# Reading a nanobody interface on a VapC toxin

The starting design is a nanobody (VHH) modelled against a type II toxin-antitoxin system VapC family toxin from an unclassified Spirochaetota bacterium. Its CDR2 loop rests against target helices, CDR3 runs alongside a helix end and nearby loops, and part of the framework also touches the toxin. Every structure and binding outcome here is a prediction, with no affinity measurement behind it.

Target, possibly a single domain of the toxin: MKALDTNIIIRFLVNDDRKQGEAVKTLFIKAERRGESFFISNTVLLETIYVLDSVYEYDRQEILNALELMSMMKILVFENPVVVHDLIRSGRKSTVELEDLLVGLIAREHGCETTITFDKKAAASKLFEMLR

Starting nanobody: QVQLVESGGRLVQTGGSLRLSCAASGDTLSTYNTGWFRQAPGKEREFVAAILWWLGKSYYADSVAGRFTISRDNAKNTVALQMNSLKPEDTAIYYCAAVLDGILNRRNLYWGQGTQVTVSS

Co-folded model of the target and the binder:
């Protein structure tokens, strides 16, 4: 099993480079036909969210819709599938930044009680607690 | 430039079925990734189903998987959503979407005007 870097995911989602977009489609078509999959790490997932939001300026719901589609693709294997599903679910109901939700959800999946933060907005989620 | 018009939304009973249709004009849908989204009152627009034409796969939100079927008729230049086992939480305005190249390519992303689906108890 091979892993995907962030730029592969961005070309799949945004397709703002014709040549690279076609290469990614060919890669995915071959994987689908062979019953193969690609690994997506939490680091790449976080970077993908950041790039879509800060570089491409997609809104929250656009990003969540893309992540939901990706979560259903059998050729994509996420490091923590439960965290991804929880991120999508919580992200639609909350105003906490998606990057913060992901940080807190990963910590909880590892058995952490909370994540300590100075960010008052993040602490609106029970995943976090303020450090005074 | 593709124009999309949804039809088929109406009031139905819980457990009922409904077929939505989206007619395209101005361009052909054969090379578009197509999908359905919905927006319930007071909520954001959410994904329902999509076809990635180049991959030959259809994808469904967990909330509708096994109940809804997306299909495309290239001859009629339409995309449809067959909705079975309808629940009150399926009540929403349903929007057809088409994107040329990519999933989030805003320059070539087109939306219909929406069709209202209401599922009564």
């Amino acid at each position: 099993m091979k892993a995907l870097d962030t730029n592969i995911i961005i070309r799949f989602l945004v397709n703002d480079d014709r040549k690279q977009g076609e290469a990614v489609k060919t890669l995915f078509i071959k994987a689908e036909r062979r019953g193969e999959s690609f690994f997506i790490s939490n680091t790449v997932l976080l970077e993908t969210i950041y790039v879509l939001d800060s570089v491409y300026e997609y809104d929250r719901q656009e990003i969540l819709n893309a992540l939901e589609l990706m979560s259903m693709m059998k050729i994509l294997v996420f490091e923590n599938p439960v965290v991804v599903h929880d991120l999508i679910r919580s992200g639609r109901k909350s105003t906490v930044e998606l990057e913060d939700l992901l940080v807190g959800l990963i910590a909880r999946e590892h058995g952490c009680e909370t994540t300590i933060t100075f960010d008052k907005k993040a602490a609106a989620s029970k995943l976090f607690e303020m450090l005074r | 430039q593709v124009q999309l018009v949804e039809s088929g939304g109406r009031l139905v009973q819980t457990g009922g079925s409904l077929r939505l249709s989206c007619a395209a004009s101005g361009d052909t849908l054969s090379t578009y990734n197509t999908g359905w989204f919905r927006q319930a009152p007071g909520k954001e627009r959410e994904f329902v189903a999509a076809i990635l034409w180049w991959l030959g796969k259809s994808y469904y939100a967990d909330s509708v998987a096994g109940r809804f079927t997306i299909s495309r008729d290239n001859a009629k230049n339409t995309v449809a959503l067959q909705m079975n086992s309808l629940k009150p939480e399926d009540t929403a305005i349903y929007y057809c979407a088409a994107v040329l190249d990519g999933i989030l390519n805003r320059r070539n992303l087109y939306w219909g005007q929406g069709t209202q689906v209401t599922v009564s108890s």

Numbering runs sequentially along each chain and follows no antibody scheme. Every mutation is in the binder, and each variant is compared with the parent sequence, the best design up to that point.

## CDR3 around the target's Leu13

What happens when aspartate 101 to isoleucine is combined with leucine 104 to methionine?

Result: The pair is predicted to be highly damaging, and the variant has no reliable pose. In the parent, Asp101 touches the target's Asn15 and forms a salt bridge with Lys25, although it also lies near the like-charged Glu22. Leu104 sits among the target's Leu13, Leu52, Tyr58, Glu62 and Ala66. Isoleucine cannot form a salt bridge, but this variant alone cannot tell us which mutation is responsible.

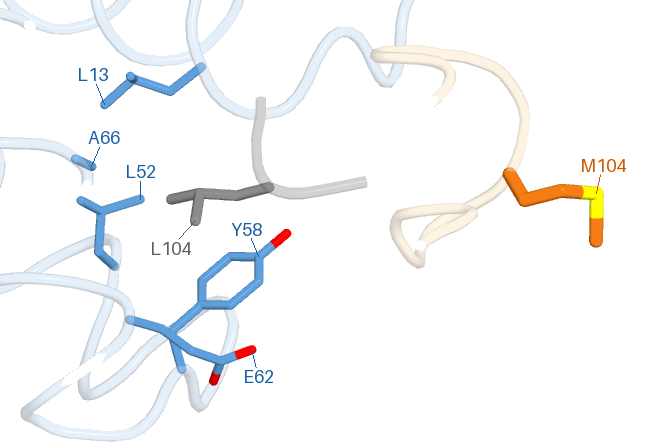
Leucine 104 to methionine, overlaid on the parent's pose near target Leu13, Leu52, Tyr58, Glu62 and Ala66, with the old side chain gray, the new one orange and target residues blue. Here and below, any dashes link polar atoms that lie close in one sampled model; some don't hold up in repeat predictions, and the text doesn't count them.

How does leucine 104 to methionine fare alone?

Result: Computed binding goes up, and Met104 joins the parent sequence. It keeps leucine's neighbours and its backbone hydrogen bonds with the target's Leu13 and Tyr58, so the longer, more flexible side chain may simply fit better. In the framework, Arg45 gains a backbone hydrogen bond with the target's Asn65, Phe47 trades target Met72 for Leu69, and Asp62 reaches Met72. The outcome also points to Ile101 as the problem in the previous variant.

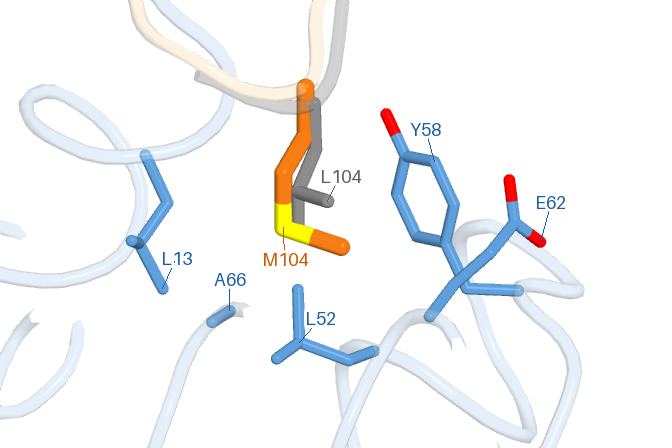
Leucine 104 to methionine among target Leu13, Leu52, Tyr58, Glu62 and Ala66.

What does isoleucine 103 to aspartate do?

Result: Computed binding goes down sharply, with no dependable placement for the nanobody. Ile103 lies against the target's Phe12, Leu13 and Leu69, and its backbone pairs with that of Leu13. Burying a carboxylate among these nonpolar groups would strip it of water without supplying a partner, a likely reason for the loss.

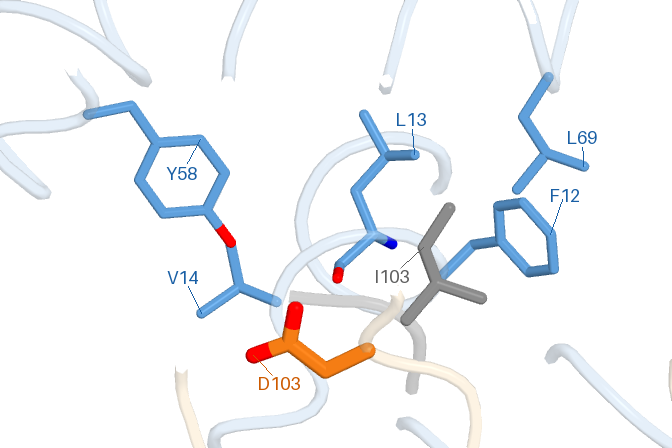
Isoleucine 103 to aspartate beside target Phe12, Leu13, Val14, Tyr58 and Leu69.

## CDR2 and CDR3 near the target's Phe12 and Leu69

What follows from tyrosine 59 to arginine together with glycine 102 to tyrosine?

Result: This combination is predicted to be severely damaging and leaves the pose uncertain. The parent's Tyr59 covers the target's hydrophobic Leu69, Met72 and Met73, while Gly102 only grazes the stretch from Phe12 to Asn15. Charge on that patch or bulk in place of glycine could each be costly.

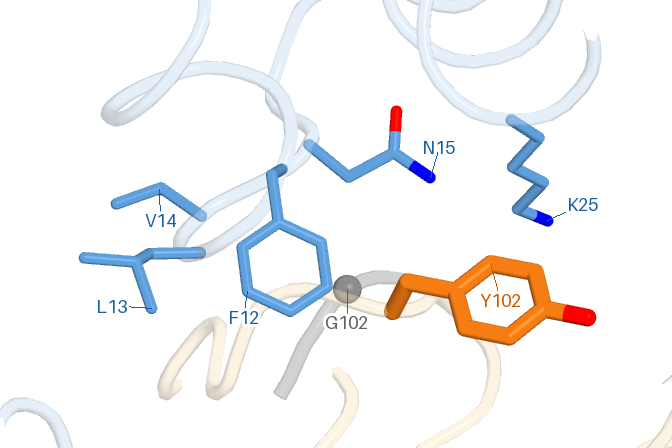
Glycine 102 to tyrosine, overlaid on the parent's pose near target Phe12, Leu13, Val14, Asn15 and Lys25.

How about tyrosine 59 to leucine?

Result: Computed binding goes far down, and no trustworthy pose emerges. Leucine is nonpolar, like the target's Leu69, Met72 and Met73, so hydrophobicity alone seems insufficient. The reach and flat face of tyrosine's ring may be needed to span the patch.

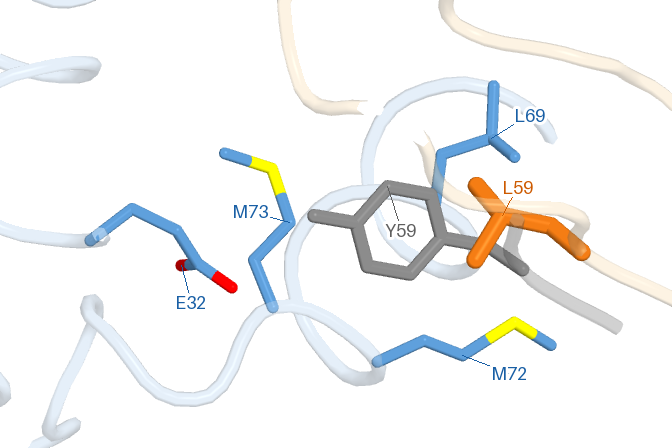
Tyrosine 59 to leucine near target Glu32, Leu69, Met72 and Met73.

What is the effect of glycine 102 to arginine?

Result: The mutation is predicted to be very damaging, and the complex cannot be modelled with confidence. Gly102 makes little contact with the target's Phe12 to Asn15, but light contact need not mean spare room. Glycine may allow a close approach or a backbone shape that a large side chain disturbs.

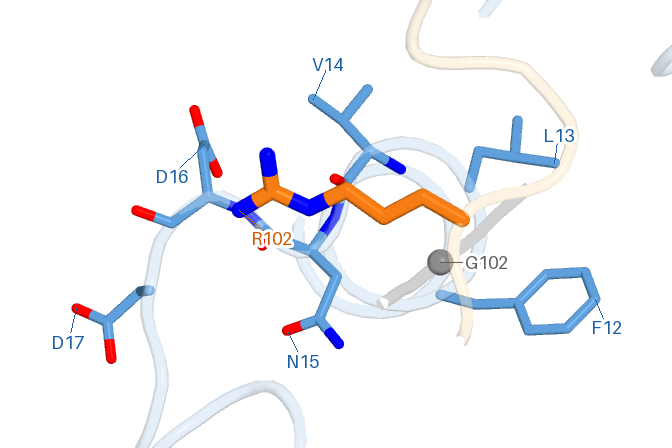
Glycine 102 to arginine, overlaid on the parent's pose beside target residues Phe12 through Asp17.

Where does tryptophan 54 to glutamine lead?

Result: Computed binding goes down steeply, and the binding geometry becomes unclear. Trp54 in CDR2 lies against the target's Phe12, Lys25, Phe28 and Ile29. Smaller, polar glutamine probably cannot replace a broad ring on this largely nonpolar surface.

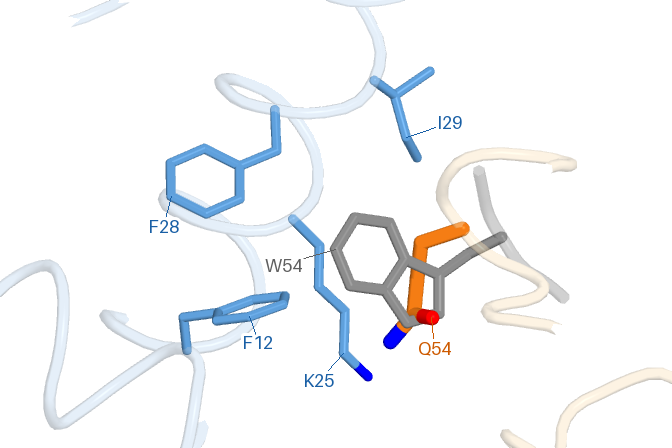
Tryptophan 54 to glutamine among target Phe12, Lys25, Phe28 and Ile29.

What if glycine 102 to methionine comes with asparagine 105 to histidine?

Result: Together they are predicted to be strongly damaging, with no convincing pose. The parent's Asn105 hydrogen-bonds to the target backbone at Val14 and Asn15, a geometry histidine may not reproduce. Methionine also adds bulk at 102, so the blame cannot be assigned.

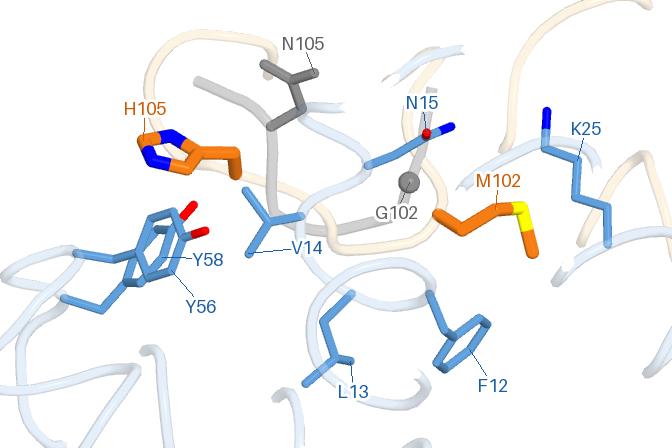
Asparagine 105 to histidine and glycine 102 to methionine, overlaid on the parent's pose near target Phe12 through Asn15, Lys25, Tyr56 and Tyr58.

How does the interface respond to leucine 52 to phenylalanine?

Result: Computed binding goes down by a wide margin, and the nanobody's position is in doubt. The binder's Leu52 touches the target's Phe12, as do its Trp54 and Ile103. Another aromatic ring suits the chemistry, but may be too large or rigid for this shared space.

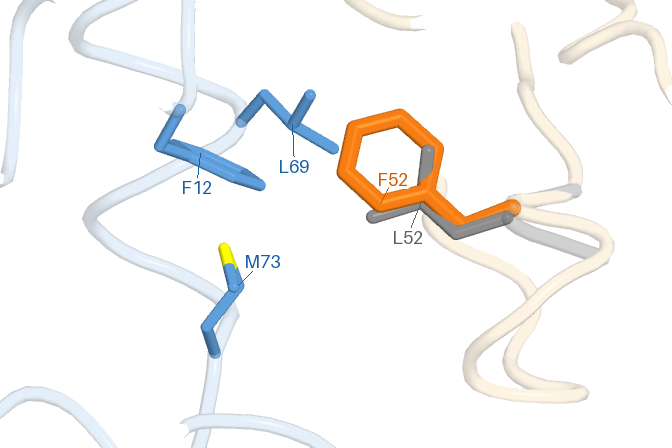
Leucine 52 to phenylalanine near target Phe12, Leu69 and Met73.

And leucine 52 to proline, paired with lysine 57 to glycine?

Result: The prediction is again heavily damaging, without a settled pose. Proline shortens the side chain that meets the target's Phe12, and glycine removes Lys57's salt bridge with the target's Glu32. Either could also reshape CDR2, since proline restricts a backbone and glycine loosens it.

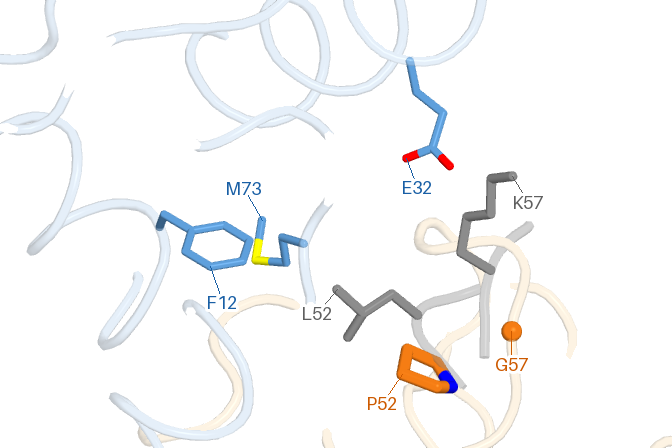
Leucine 52 to proline and lysine 57 to glycine near target Phe12, Glu32 and Met73.

What comes of tyrosine 59 to lysine with methionine 104 to glutamate?

Result: Computed binding goes a long way down, and no pose can be trusted. Lysine would bring charge to the target's Leu69, Met72 and Met73. Glutamate would place a negative charge between the target's leucines and its negative Glu62. Both look mismatched, though their effects are not separated here.

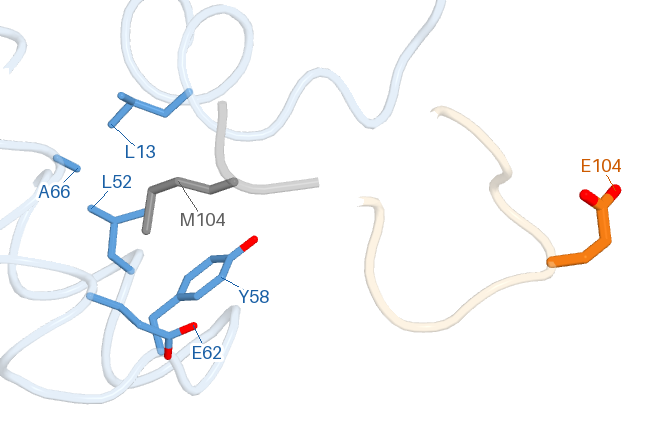
Methionine 104 to glutamate, overlaid on the parent's pose among target Leu13, Leu52, Tyr58, Glu62 and Ala66.

How do tryptophan 54 to valine and leucine 55 to tyrosine work together?

Result: They are predicted to be deeply damaging, and the docking is unresolved. In the parent, Trp54 and Leu55 share the target's Phe28 and Ile29, with Leu55 also touching Glu32. Valine probably leaves much of tryptophan's space empty, and a ring next door evidently does not compensate, though tyrosine's own effect is unknown.

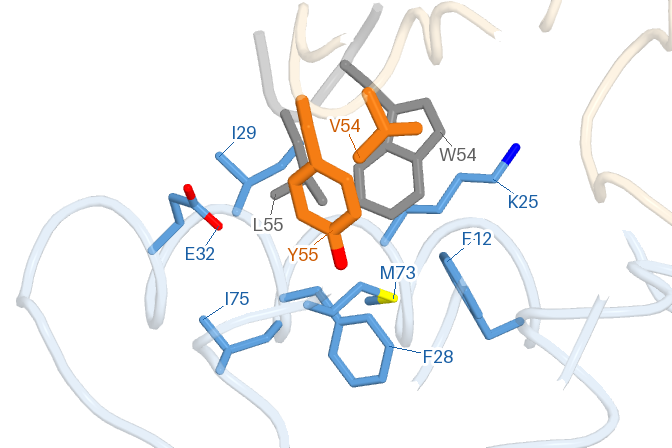
Leucine 55 to tyrosine and tryptophan 54 to valine near target Phe12, Lys25, Phe28, Ile29, Glu32, Met73 and Ile75.

What about alanine 50 to valine alongside isoleucine 103 to leucine?

Result: This variant is predicted to be advantageous, and both mutations are carried forward. Ala50 scarcely reaches the target's Leu69, whereas Val50 packs against it. Leu103 keeps the target's Phe12 and Leu69 and the backbone bond with Leu13, but no longer packs against Leu13. Framework Asp62 exchanges its contact with target Met72 for a backbone hydrogen bond with Glu68. A snugger fit around Leu69 is plausible, but neither mutation can be credited alone.

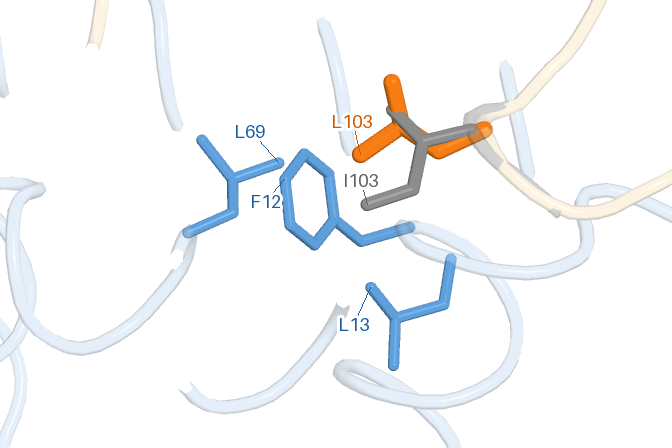
Isoleucine 103 to leucine beside target Phe12, Leu13 and Leu69.

## CDR3 beside the target's Asn15

What happens with glycine 102 to histidine plus asparagine 105 to tryptophan?

Result: Computed binding goes down greatly. His102 packs against the target's Phe12 and Asn15 and hydrogen-bonds to the Phe12 backbone. Trp105 touches the target's Asn65, giving up asparagine's bonds to Val14 and Asn15. Framework Phe47 regains target Met72, but Phe37's packing on Asn65 disappears, as do the bonds from Arg45 and Phe47 to that residue. The new contacts seem to come at the expense of the nanobody's overall seating.

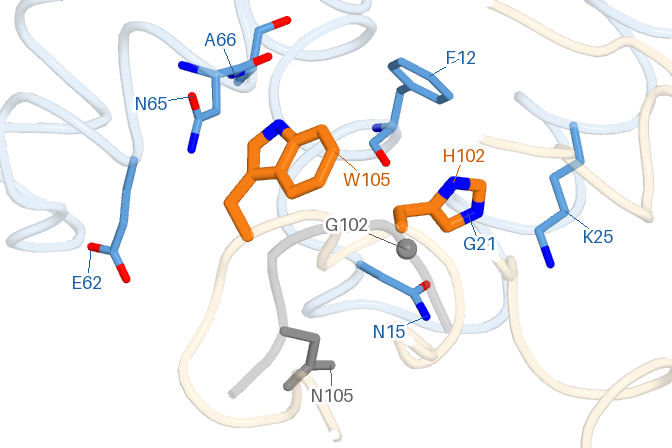
Glycine 102 to histidine and asparagine 105 to tryptophan near target Phe12, Asn15, Gly21, Lys25, Glu62, Asn65 and Ala66.

How do leucine 103 to glycine and asparagine 105 to aspartate perform?

Result: The pair is predicted to be highly damaging. Gly103 loses the packing against the target's Phe12 and Leu69, and its backbone bond moves from Leu13 to Phe12. Asp105 now pairs with the Leu13 backbone and touches Val14, replacing the bonds to Val14 and Asn15. Arg45 and Phe47 let go of the target's Asn65, while Phe47, Met104 and Arg106 gain packing on target Met72, Asn65 and Glu62, respectively. CDR3 appears to have slipped along the target, and either mutation could be the cause.

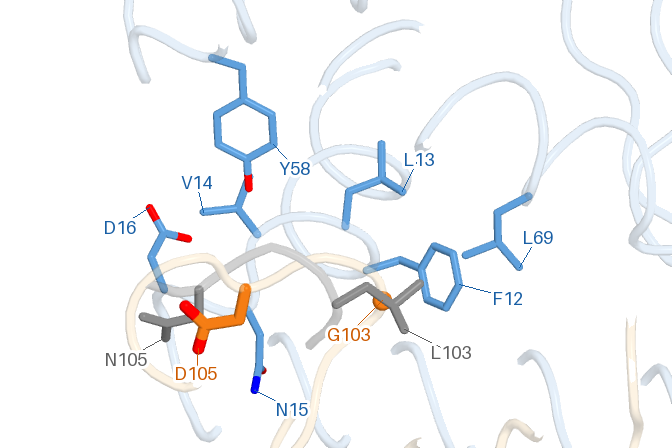
Asparagine 105 to aspartate and leucine 103 to glycine near target Phe12 through Asp16, Tyr58 and Leu69.

What does aspartate 101 to serine bring?

Result: Computed binding goes down substantially. Ser101 still touches the target's Asn15 and removes the like-charge pairing with Glu22. This parent shows no salt bridge from Asp101 to the target's Lys25, so the local contacts do not explain the loss. Farther away, Arg45 and Asp62 lose their bonds with target Asn65 and Glu68, Phe47 leaves Leu69, and Asp62 returns to Met72. Aspartate may help position the loop, which would also fit the outcome with isoleucine.

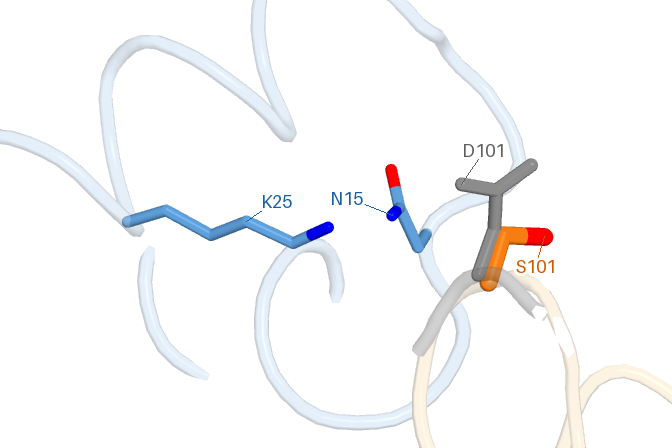
Aspartate 101 to serine near target Asn15 and Lys25.

## The whole interface

The best design carries alanine 50 to valine, isoleucine 103 to leucine and leucine 104 to methionine. Its computed binding is far above that of the starting design, and its interface is modelled with confidence.

Final nanobody: QVQLVESGGRLVQTGGSLRLSCAASGDTLSTYNTGWFRQAPGKEREFVAVILWWLGKSYYADSVAGRFTISRDNAKNTVALQMNSLKPEDTAIYYCAAVLDGLMNRRNLYWGQGTQVTVSS

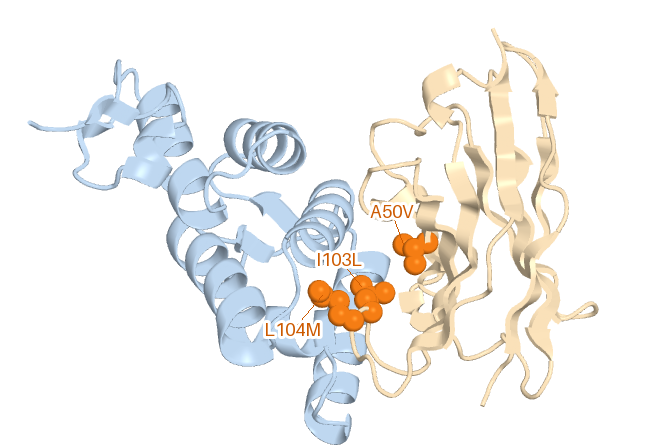
The final complex, with the target pale blue, the binder pale orange and the side chains that differ from the start as orange spheres.

The predictions favor well-fitted nonpolar side chains over the target's Phe12, Leu13, Phe28, Ile29 and Leu69. In CDR2, that means large aromatics at 54 and 59, with Leu52 and Leu55 retained. In CDR3, it means flexible methionine at 104 and an aliphatic residue at 103, where leucine is favored together with Val50.

Around this core, the best-predicted design keeps Gly102, Asp101, and Asn105 bonded to the target backbone. Its Lys57 and Arg106 pair with the target's Glu32 and Glu62, and its framework holds the target's Asn65, though these contacts are not tested individually. The predictions argue against charge on the hydrophobic patches, smaller residues at 54 or 59, a phenylalanine at 52, bulk at 102, and replacing Asp101 merely because a like charge sits nearby.